An isoleucine on a strand of the target, a RelE/StbE family addiction module toxin from the Patescibacteria group, lay amid the residues of this binding site, with helical side chains, both hydrophobic and basic, close by. The binder was a 126-residue nanobody.

Target sequence: MYKLLISSKANREIRKISRLHKEAIINALYELKQNPLEGKPLTKELTGRLSYRVGFYRIIYTVNRKDQIVRIVTAGHRATIYN

Starting nanobody: QVQLQESGGGLVQPGGSLRLSCAASGFTISDYTMYWVRQAPEKGLEWVSTIEDLLDLTYYKDSVKGRFTVSRDNAKNTLYLQMNSLKPEDAAQYYCAKDYDDGDGGFEGGVFYLYRGQGTQVTVSS

Backbone model:
Amino acid sequence: MYKLLISSKANREIRKISRLHKEAIINALYELKQNPLEGKPLTKELTGRLSYRVGFYRIIYTVNRKDQIVRIVTAGHRATIYN
Amino acid sequence: QVQLQESGGGLVQPGGSLRLSCAASGFTISDYTMYWVRQAPEKGLEWVSTIEDLLDLTYYKDSVKGRFTVSRDNAKNTLYLQMNSLKPEDAAQYYCAKDYDDGDGGFEGGVFYLYRGQGTQVTVSS
């Protein structure tokens, strides 16, 4: 079972999200802990990261299979998160 | 600015207990993933414990699981490590640490990109 490590950046970003959307994101984080490869691999300068969709929000993360770690890098609205 | 000050170390017999404290200033401790790491003489940094307040997640190195407990007091902006059933292999300089704000820090392959204090010494001798 993977360890879920939430970066301090992602922690602060998620805390600022409205309660309803935050609850959906938190549920998605638990799902990623169980099934970390369900996200979409990113390309170009974000190669090596994955994106998991939660409505209009995205969770950007990495997976280390050797150490069994899912690291949440950032989370936010799709309109701003890739910038 | 950002400061972390560890305390509570000392000399203890095997099987004994210590409670380490980490007073934080310059930031709000509950907004960050916090770590305890340790370093024995002539060895690299070793991860001990992680505490995260968003999901109430705690993790422990396998060798300390069941003996050590990480906690925080947000009103005092302070992190704690309760260490029970101490063993000689637990002797080390203990640091509390905060990851960087860039999202790319933390634990990877035994390398930490963390801001840490000056540490507090734990010695276990018979």
């Amino acid at each position: 079972m993977y360890k879920l490590l939430i970066s301090s950046k992602a922690n602060r970003e998620i805390r600022k999200i409205s309660r309803l959307h935050k609850e959906a994101i938190i549920n998605a984080l638990y799902e990623l802990k169980q099934n970390p490869l369900e996200g979409k691999p990113l390309t170009k300068e974000l190669t090596g990261r994955l994106s998991y969709r939660v409505g209009f929000y995205r969770i950007i993360y990495t997976v280390n299979r050797k150490d069994q770690i899912v690291r949440i890098v950032t989370a936010g609205h799709r309109a701003t998160i890739y910038n | 600015q950002v400061q972390l000050q560890e305390s509570g170390g000392g000399l203890v017999q095997p099987g004994g207990s210590l409670r380490l404290s980490c007073a934080a200033s310059g930031f709000t401790i509950s907004d960050y993933t916090m770590y305890w790491v340790r370093q024995a003489p002539e060895k690299g940094l070793e991860w001990v414990s992680t505490i995260e307040d968003l999901l109430d997640l705690t993790y422990y190195k396998d060798s300390v699981k069941g003996r050590f407990t990480v906690s925080r007091d947000n009103a005092k902006n302070t992190l704690y490590l309760q260490m029970n059933s101490l063993k000689p292999e637990d002797a080390a300089q203990y640091y509390c640490a905060k990851d960087y704000d860039d999202g790319d820090g933390g634990f990877e392959g035994g390398v930490f990109y963390l801001y840490r204090g000056q540490g507090t010494q734990v010695t276990v001798s018979s």

All structures and binding outcomes here were computed, not measured. Numbering runs sequentially along each chain and follows no antibody scheme.

In the starting model, the nanobody's CDR2 lay against that isoleucine, I6, and its neighbours. CDR1 met target I6, S8 and R12, while an acidic CDR3 paired with target R12, R49 and R71. Each round mutated the best design so far, called the reference, which at first was the starting nanobody.

## Round 1: E52Y, D53G, D101R, G105K

What E52Y, D53G, D101R and G105K produced was weaker predicted binding. Binder E52 had rested against target I6, D53 and D101 had formed salt bridges with target R15 and R12, and the G105 backbone had hydrogen-bonded to target R71. The variant could not be placed reliably. Removing acids and adding bases plausibly suited this arginine-rich surface poorly, but no single mutation could be blamed.

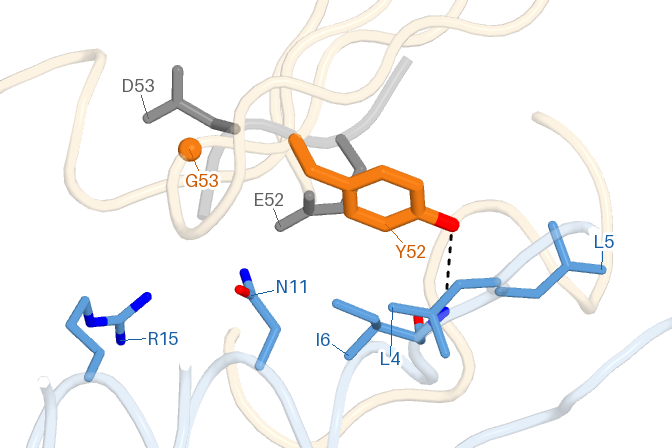
E52Y and D53G near target L4, L5, I6, N11 and R15, with old side chains gray, new ones orange and target residues blue. The close-ups each come from a single predicted structure, whose polar contacts are dashed; only those that persist from model to model count as bonds in the text.

## Round 2: L55F

Under L55F, the modelled interface became weaker. This CDR2 leucine had nestled among target I6, I26, L29 and Y30, and the phenylalanine variant gave no dependable binding geometry. Since both side chains are hydrophobic, the larger, rigid ring probably fitted the patch less well.

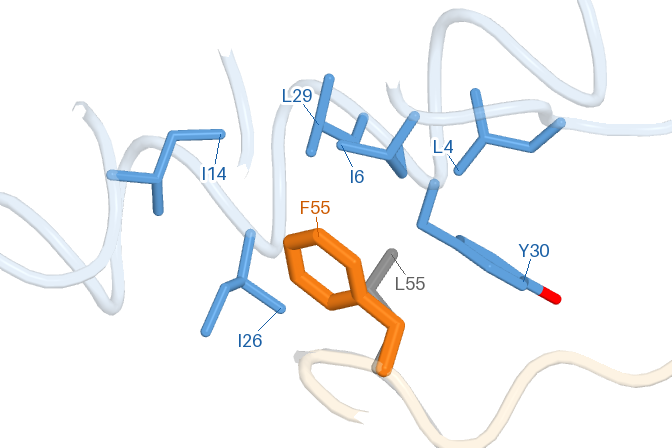
L55F beside target L4, I6, I14, I26, L29 and Y30.

## Round 3: F112E

When F112E was made, predicted recognition of the target continued essentially unaltered. Neither residue at this CDR3 position kept steady contact with the target, which may be why so drastic a chemical change mattered so little. The mutation was not kept.

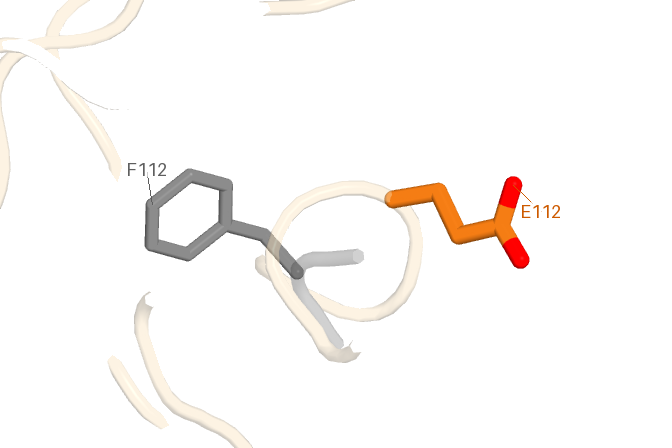
F112E, with no target residue near enough to be drawn.

## Round 4: G103A

For the G103A variant, the computed verdict was a roughly equivalent binder. In CDR3, G103 had only grazed target S7, K9, R71 and V73, and alanine brushed R71 alone. A methyl group seemed tolerable without adding anything, and the reference kept glycine.

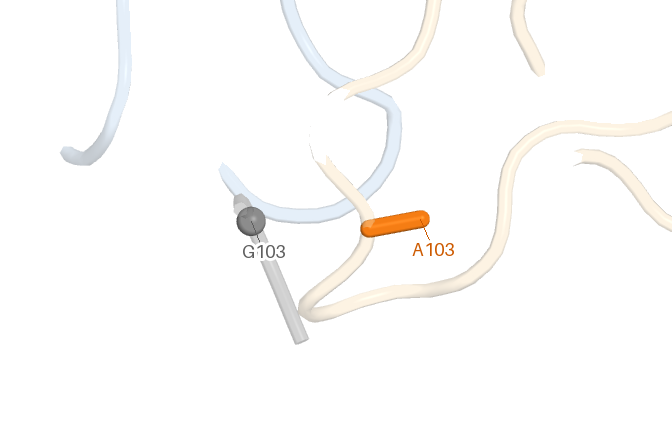
G103A, with the old binder laid onto the new pose and no target residue near enough to be drawn.

## Round 5: L55Q, L57I, Y59R, G106H

Together, L55Q, L57I, Y59R and G106H produced weaker predicted binding. Binder L55 had occupied the hydrophobic patch, L57 had touched target L4, and Y59 had lain along target K3, L4 and L5, hydrogen-bonding to the L4 backbone. Binder G106 had only skimmed target R71. The new arrangement was uncertain, though making CDR2 more polar may have cost it hydrophobic contact.

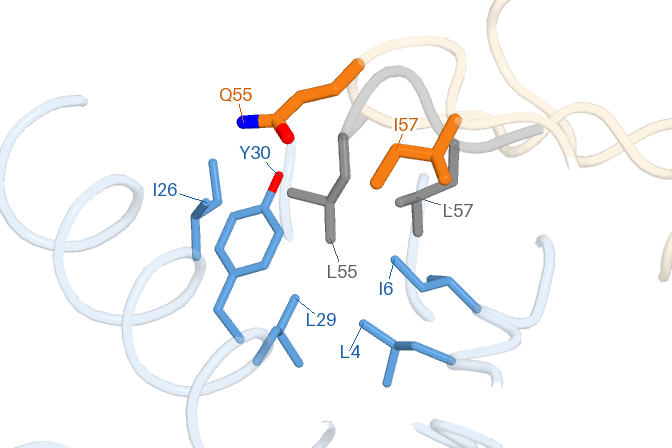
L55Q and L57I laid onto the earlier design's pose, with target L4, I6, I26, L29 and Y30.

## Round 6: G103D

Under G103D, the predicted interface weakened. Glycine had sat near target K9 and R71, so an acid might have looked attractive, yet the variant had no trustworthy placement. The contacts did not explain this. One possibility was repulsion within a binder loop already carrying D99, D101, D102 and D104.

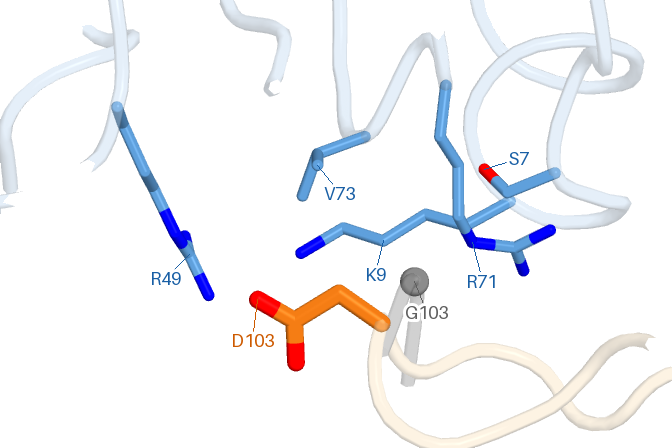
G103D laid onto the earlier design's pose, with target S7, K9, R49, R71 and V73.

## Round 7: T33D, D99N, G103Y, G105V

Once T33D, D99N, G103Y and G105V were made, modelled recognition deteriorated. Binder T33 had hydrogen-bonded to target I6 and S8, D99 had engaged target S8 and R71, and the G105 backbone had also reached R71. No reliable complex emerged. Asparagine cannot form the salt bridge that D99 had made, and replacing glycines may have restricted CDR3, but these effects were not separable.

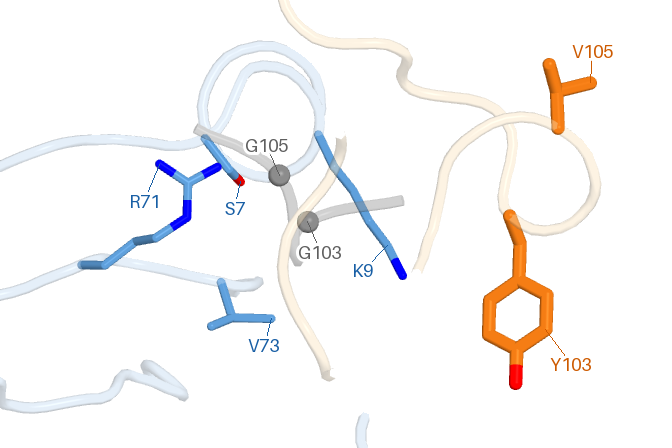
G103Y and G105V laid onto the earlier design's pose, with target S7, K9, R71 and V73.

## Round 8: D31E, Y59G, D99Y, D101G

For the variant carrying D31E, Y59G, D99Y and D101G, the computed verdict was a severely impaired binder. Binder D31 had made only glancing contact, but the other mutations removed the ring lying along the target strand and the acids paired with target R71 and R12. The variant's position was unresolved. Stripping CDR2 and CDR3 together could account for the size of the drop.

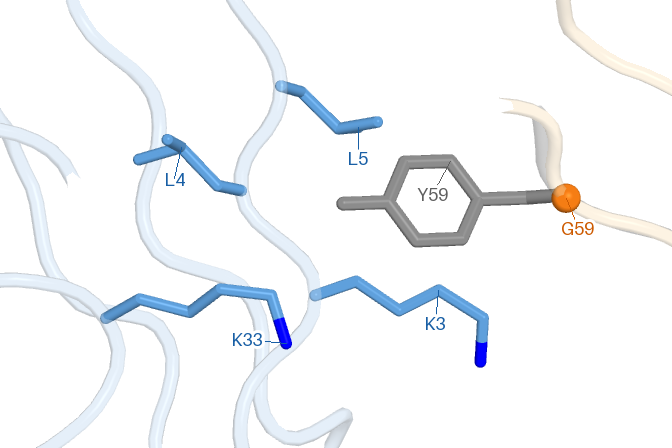
Y59G laid onto the earlier design's pose, with target K3, L4, L5 and K33.

## Round 9: D99R

What D99R produced was weaker predicted binding. This CDR3 aspartate had hydrogen-bonded to the backbone and side chain of target S8 and formed a salt bridge with target R71. Although the new contacts could not be established, a long, positive side chain would probably repel R71 and fit poorly beside S8.

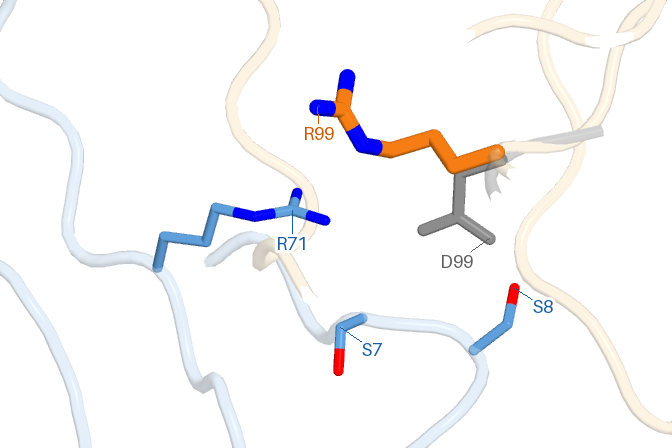
D99R laid onto the earlier design's pose, with target S7, S8 and R71.

## Round 10: T33A, D99L, D101I, F107Y

Under T33A, D99L, D101I and F107Y, the modelled interface became far weaker. Binder side chains that had made polar bonds with target I6, S8, R12 and R71 became nonpolar, while the ring against target I69 gained a hydroxyl. With no credible complex to inspect, the loss of polar partners was a likely but unproven cause.

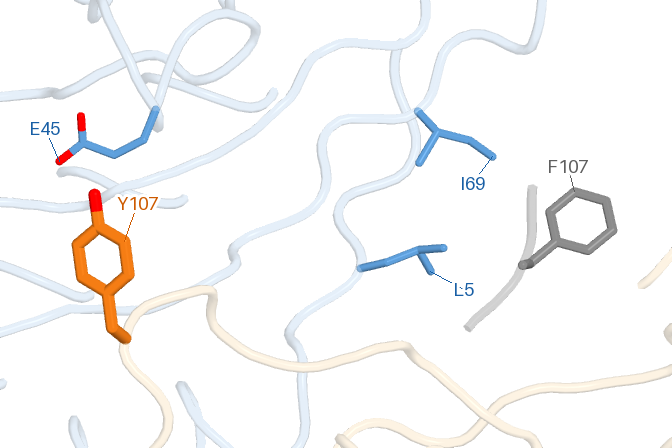
F107Y laid onto the earlier design's pose, with target L5, E45 and I69.

## Round 11: D53P, Y59R, D102E, F107H

With D53P, Y59R, D102E and F107H in place, predicted recognition deteriorated. Binder D53 had paired with target R15, Y59 and F107 had covered target strand residues, and D102 had scarcely reached target K9. The variant found no convincing position. Proline may have distorted CDR2, or arginine may have been unwelcome beside target K3. The starting nanobody remained the reference.

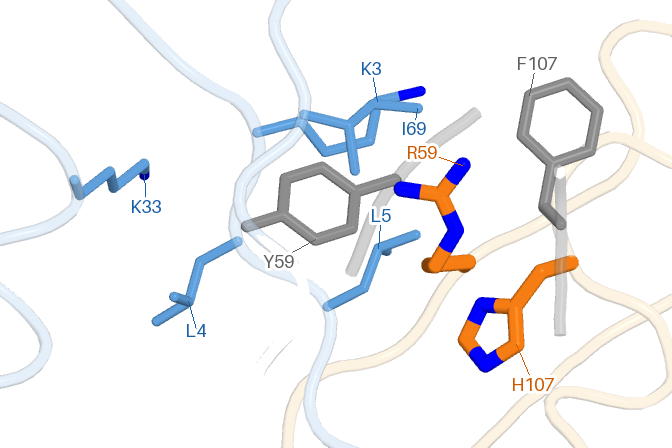
Y59R and F107H near target K3, L4, L5, K33 and I69.

## Round 12: Y32N

For the Y32N variant, the computed verdict was a greatly improved binder. In CDR1, tyrosine had simply leaned on target S8 and R12, whereas asparagine stayed against S8 and hydrogen-bonded to both. The binder's D53 backbone also gained a hydrogen bond to target R15, although E52 lost its packing against target I6 and Y59 its packing against target L4. A compact amide appeared to suit this polar stretch of helix. This variant became the reference.

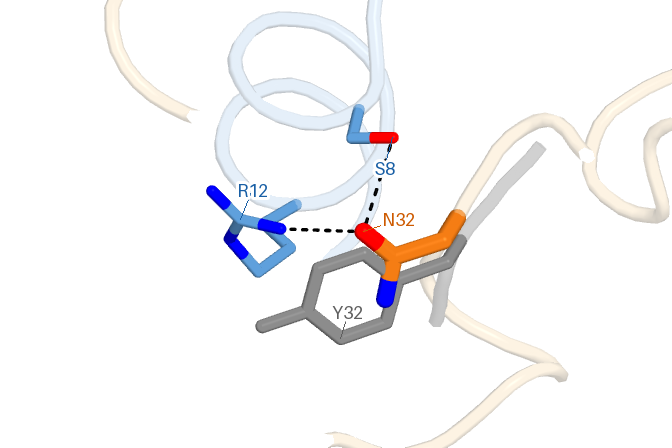
Y32N beside target S8 and R12.

## Round 13: L54F

What L54F produced was weaker predicted binding than the new reference. The CDR2 leucine had touched target I6, N11, I14 and R15, and phenylalanine exchanged I6 for I26. Binder D101 gained a backbone hydrogen bond to target R12, but D31 lost its packing there, N32 its bond to R12, and D53 its backbone bond to target R15. The bulkier ring seemed to disturb the neighbouring polar contacts, and leucine stayed.

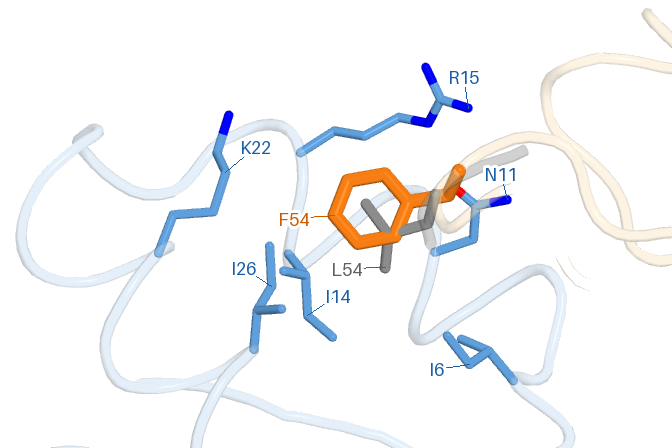
L54F among target I6, N11, I14, R15, K22 and I26.

## Round 14: D31E, N32Y, D53G, Y113K

Under D31E, N32Y, D53G and Y113K, the modelled interface became stronger. Binder D31 had touched target R12 while forming a salt bridge with R15, and the longer E31 both touched and paired with R12. Restored Y32 lay against target S8 without the asparagine's hydrogen bonds. G53 kept the backbone bond to target R15, which needs no side chain, and binder position 113 had no lasting contact before or after.

Elsewhere, the binder's S30 backbone bonded to target N11, E52 returned to target I6, and E108 approached the like-charged target D67. Binder T33 and D99 each gave up a hydrogen bond to target S8, and L55 left target L29. The helix may have been better accommodated overall, but no mutation could be credited alone. All four were carried into the new reference.

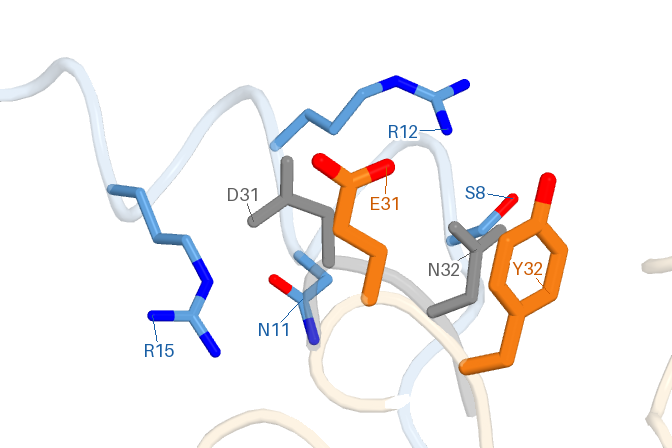
D31E and N32Y beside target S8, N11, R12 and R15.

## Round 15: G103W

When G103W was made, predicted recognition continued much as before. The binder's G103 backbone now hydrogen-bonded to target R71, and tryptophan preserved that bond while settling against target L5 and R71. There was evidently room for bulk, but the added contact brought no clear benefit and the mutation was not kept.

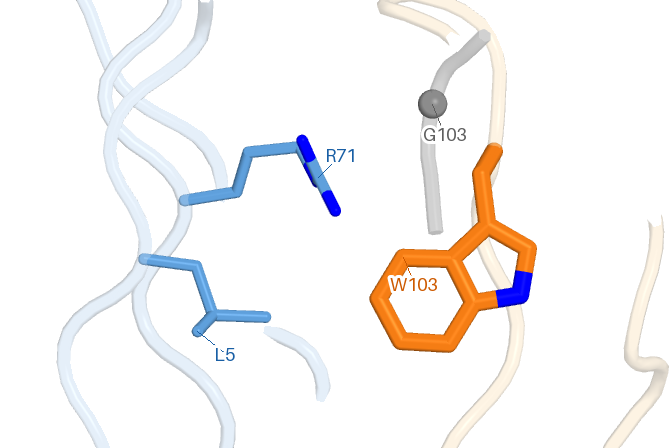
G103W near target L5 and R71, with the old binder laid onto the new pose.

## Round 16: Y59W

For the Y59W variant, the computed verdict was an impaired binder. The CDR2 tyrosine had contacted target K3, L5 and K33 and hydrogen-bonded to the L4 backbone. Tryptophan touched only K3 and L4 and lacked that bond, suggesting that a larger ring could not reproduce the fit. The reference was unchanged.

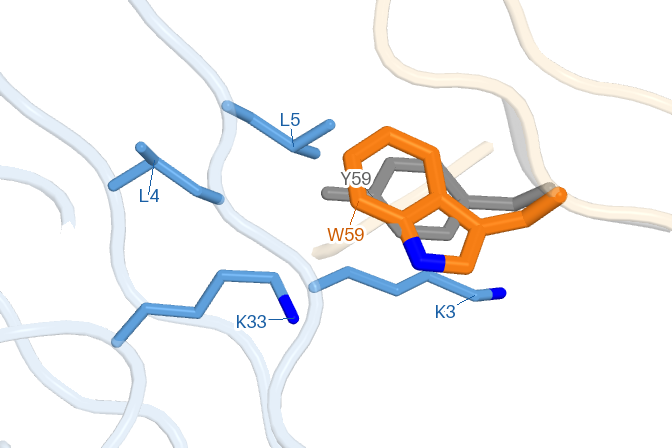
Y59W beside target K3, L4, L5 and K33.

## Round 17: Y59F

What Y59F produced was weaker predicted binding. Phenylalanine retained the contacts with target K3 and L5 but lost K33 and the bond to the L4 backbone. Because only a hydroxyl was removed, that group was probably an important part of what tyrosine offered. Y59 stayed.

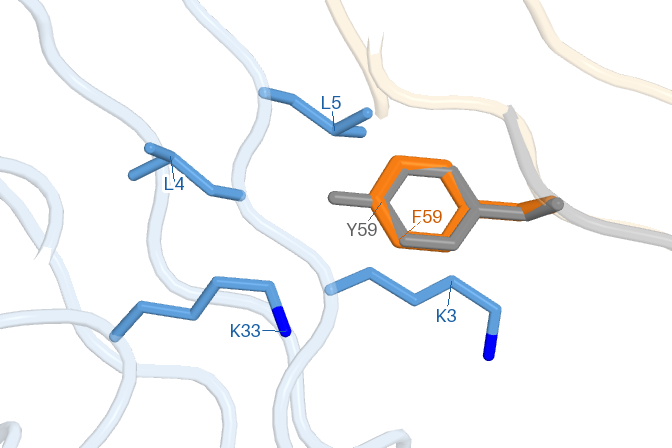
Y59F beside target K3, L4, L5 and K33.

## The final design and what the target favored

The best design was the round 14 variant, predicted to bind far better than the start and differing from it by D31E, D53G and Y113K.

Final nanobody: QVQLQESGGGLVQPGGSLRLSCAASGFTISEYTMYWVRQAPEKGLEWVSTIEGLLDLTYYKDSVKGRFTVSRDNAKNTLYLQMNSLKPEDAAQYYCAKDYDDGDGGFEGGVFKLYRGQGTQVTVSS

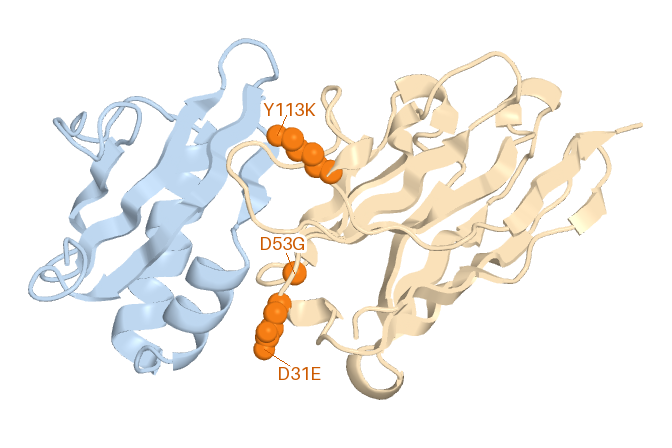
The whole final complex, with the target pale blue, the binder pale orange and side chains that differ from the start as orange spheres.

The predictions favored leucines at binder positions 54 and 55 around target I6, where phenylalanine did worse at either position. At binder position 59 they favored tyrosine, whose hydroxyl reached the target's L4 backbone, over phenylalanine or tryptophan. Binder W47, L57 and F107 added nonpolar contact, though none was tested alone.

Toward the target's arginines, the favored design offered acids and backbone groups: E31 to R12, D99 to R71, the S30 and G53 backbones to R15, and the G103 backbone to R71. Support for E31 and G53 came only in combination. Asparagine at binder position 32 was strongly favored in the starting context, although the best design carried tyrosine. Binder position 103 tolerated alanine or tryptophan, and position 112 tolerated glutamate. The predictions argued against arginine at 99, aspartate at 103, and combinations that stripped CDR3 of the acids facing the target's arginines.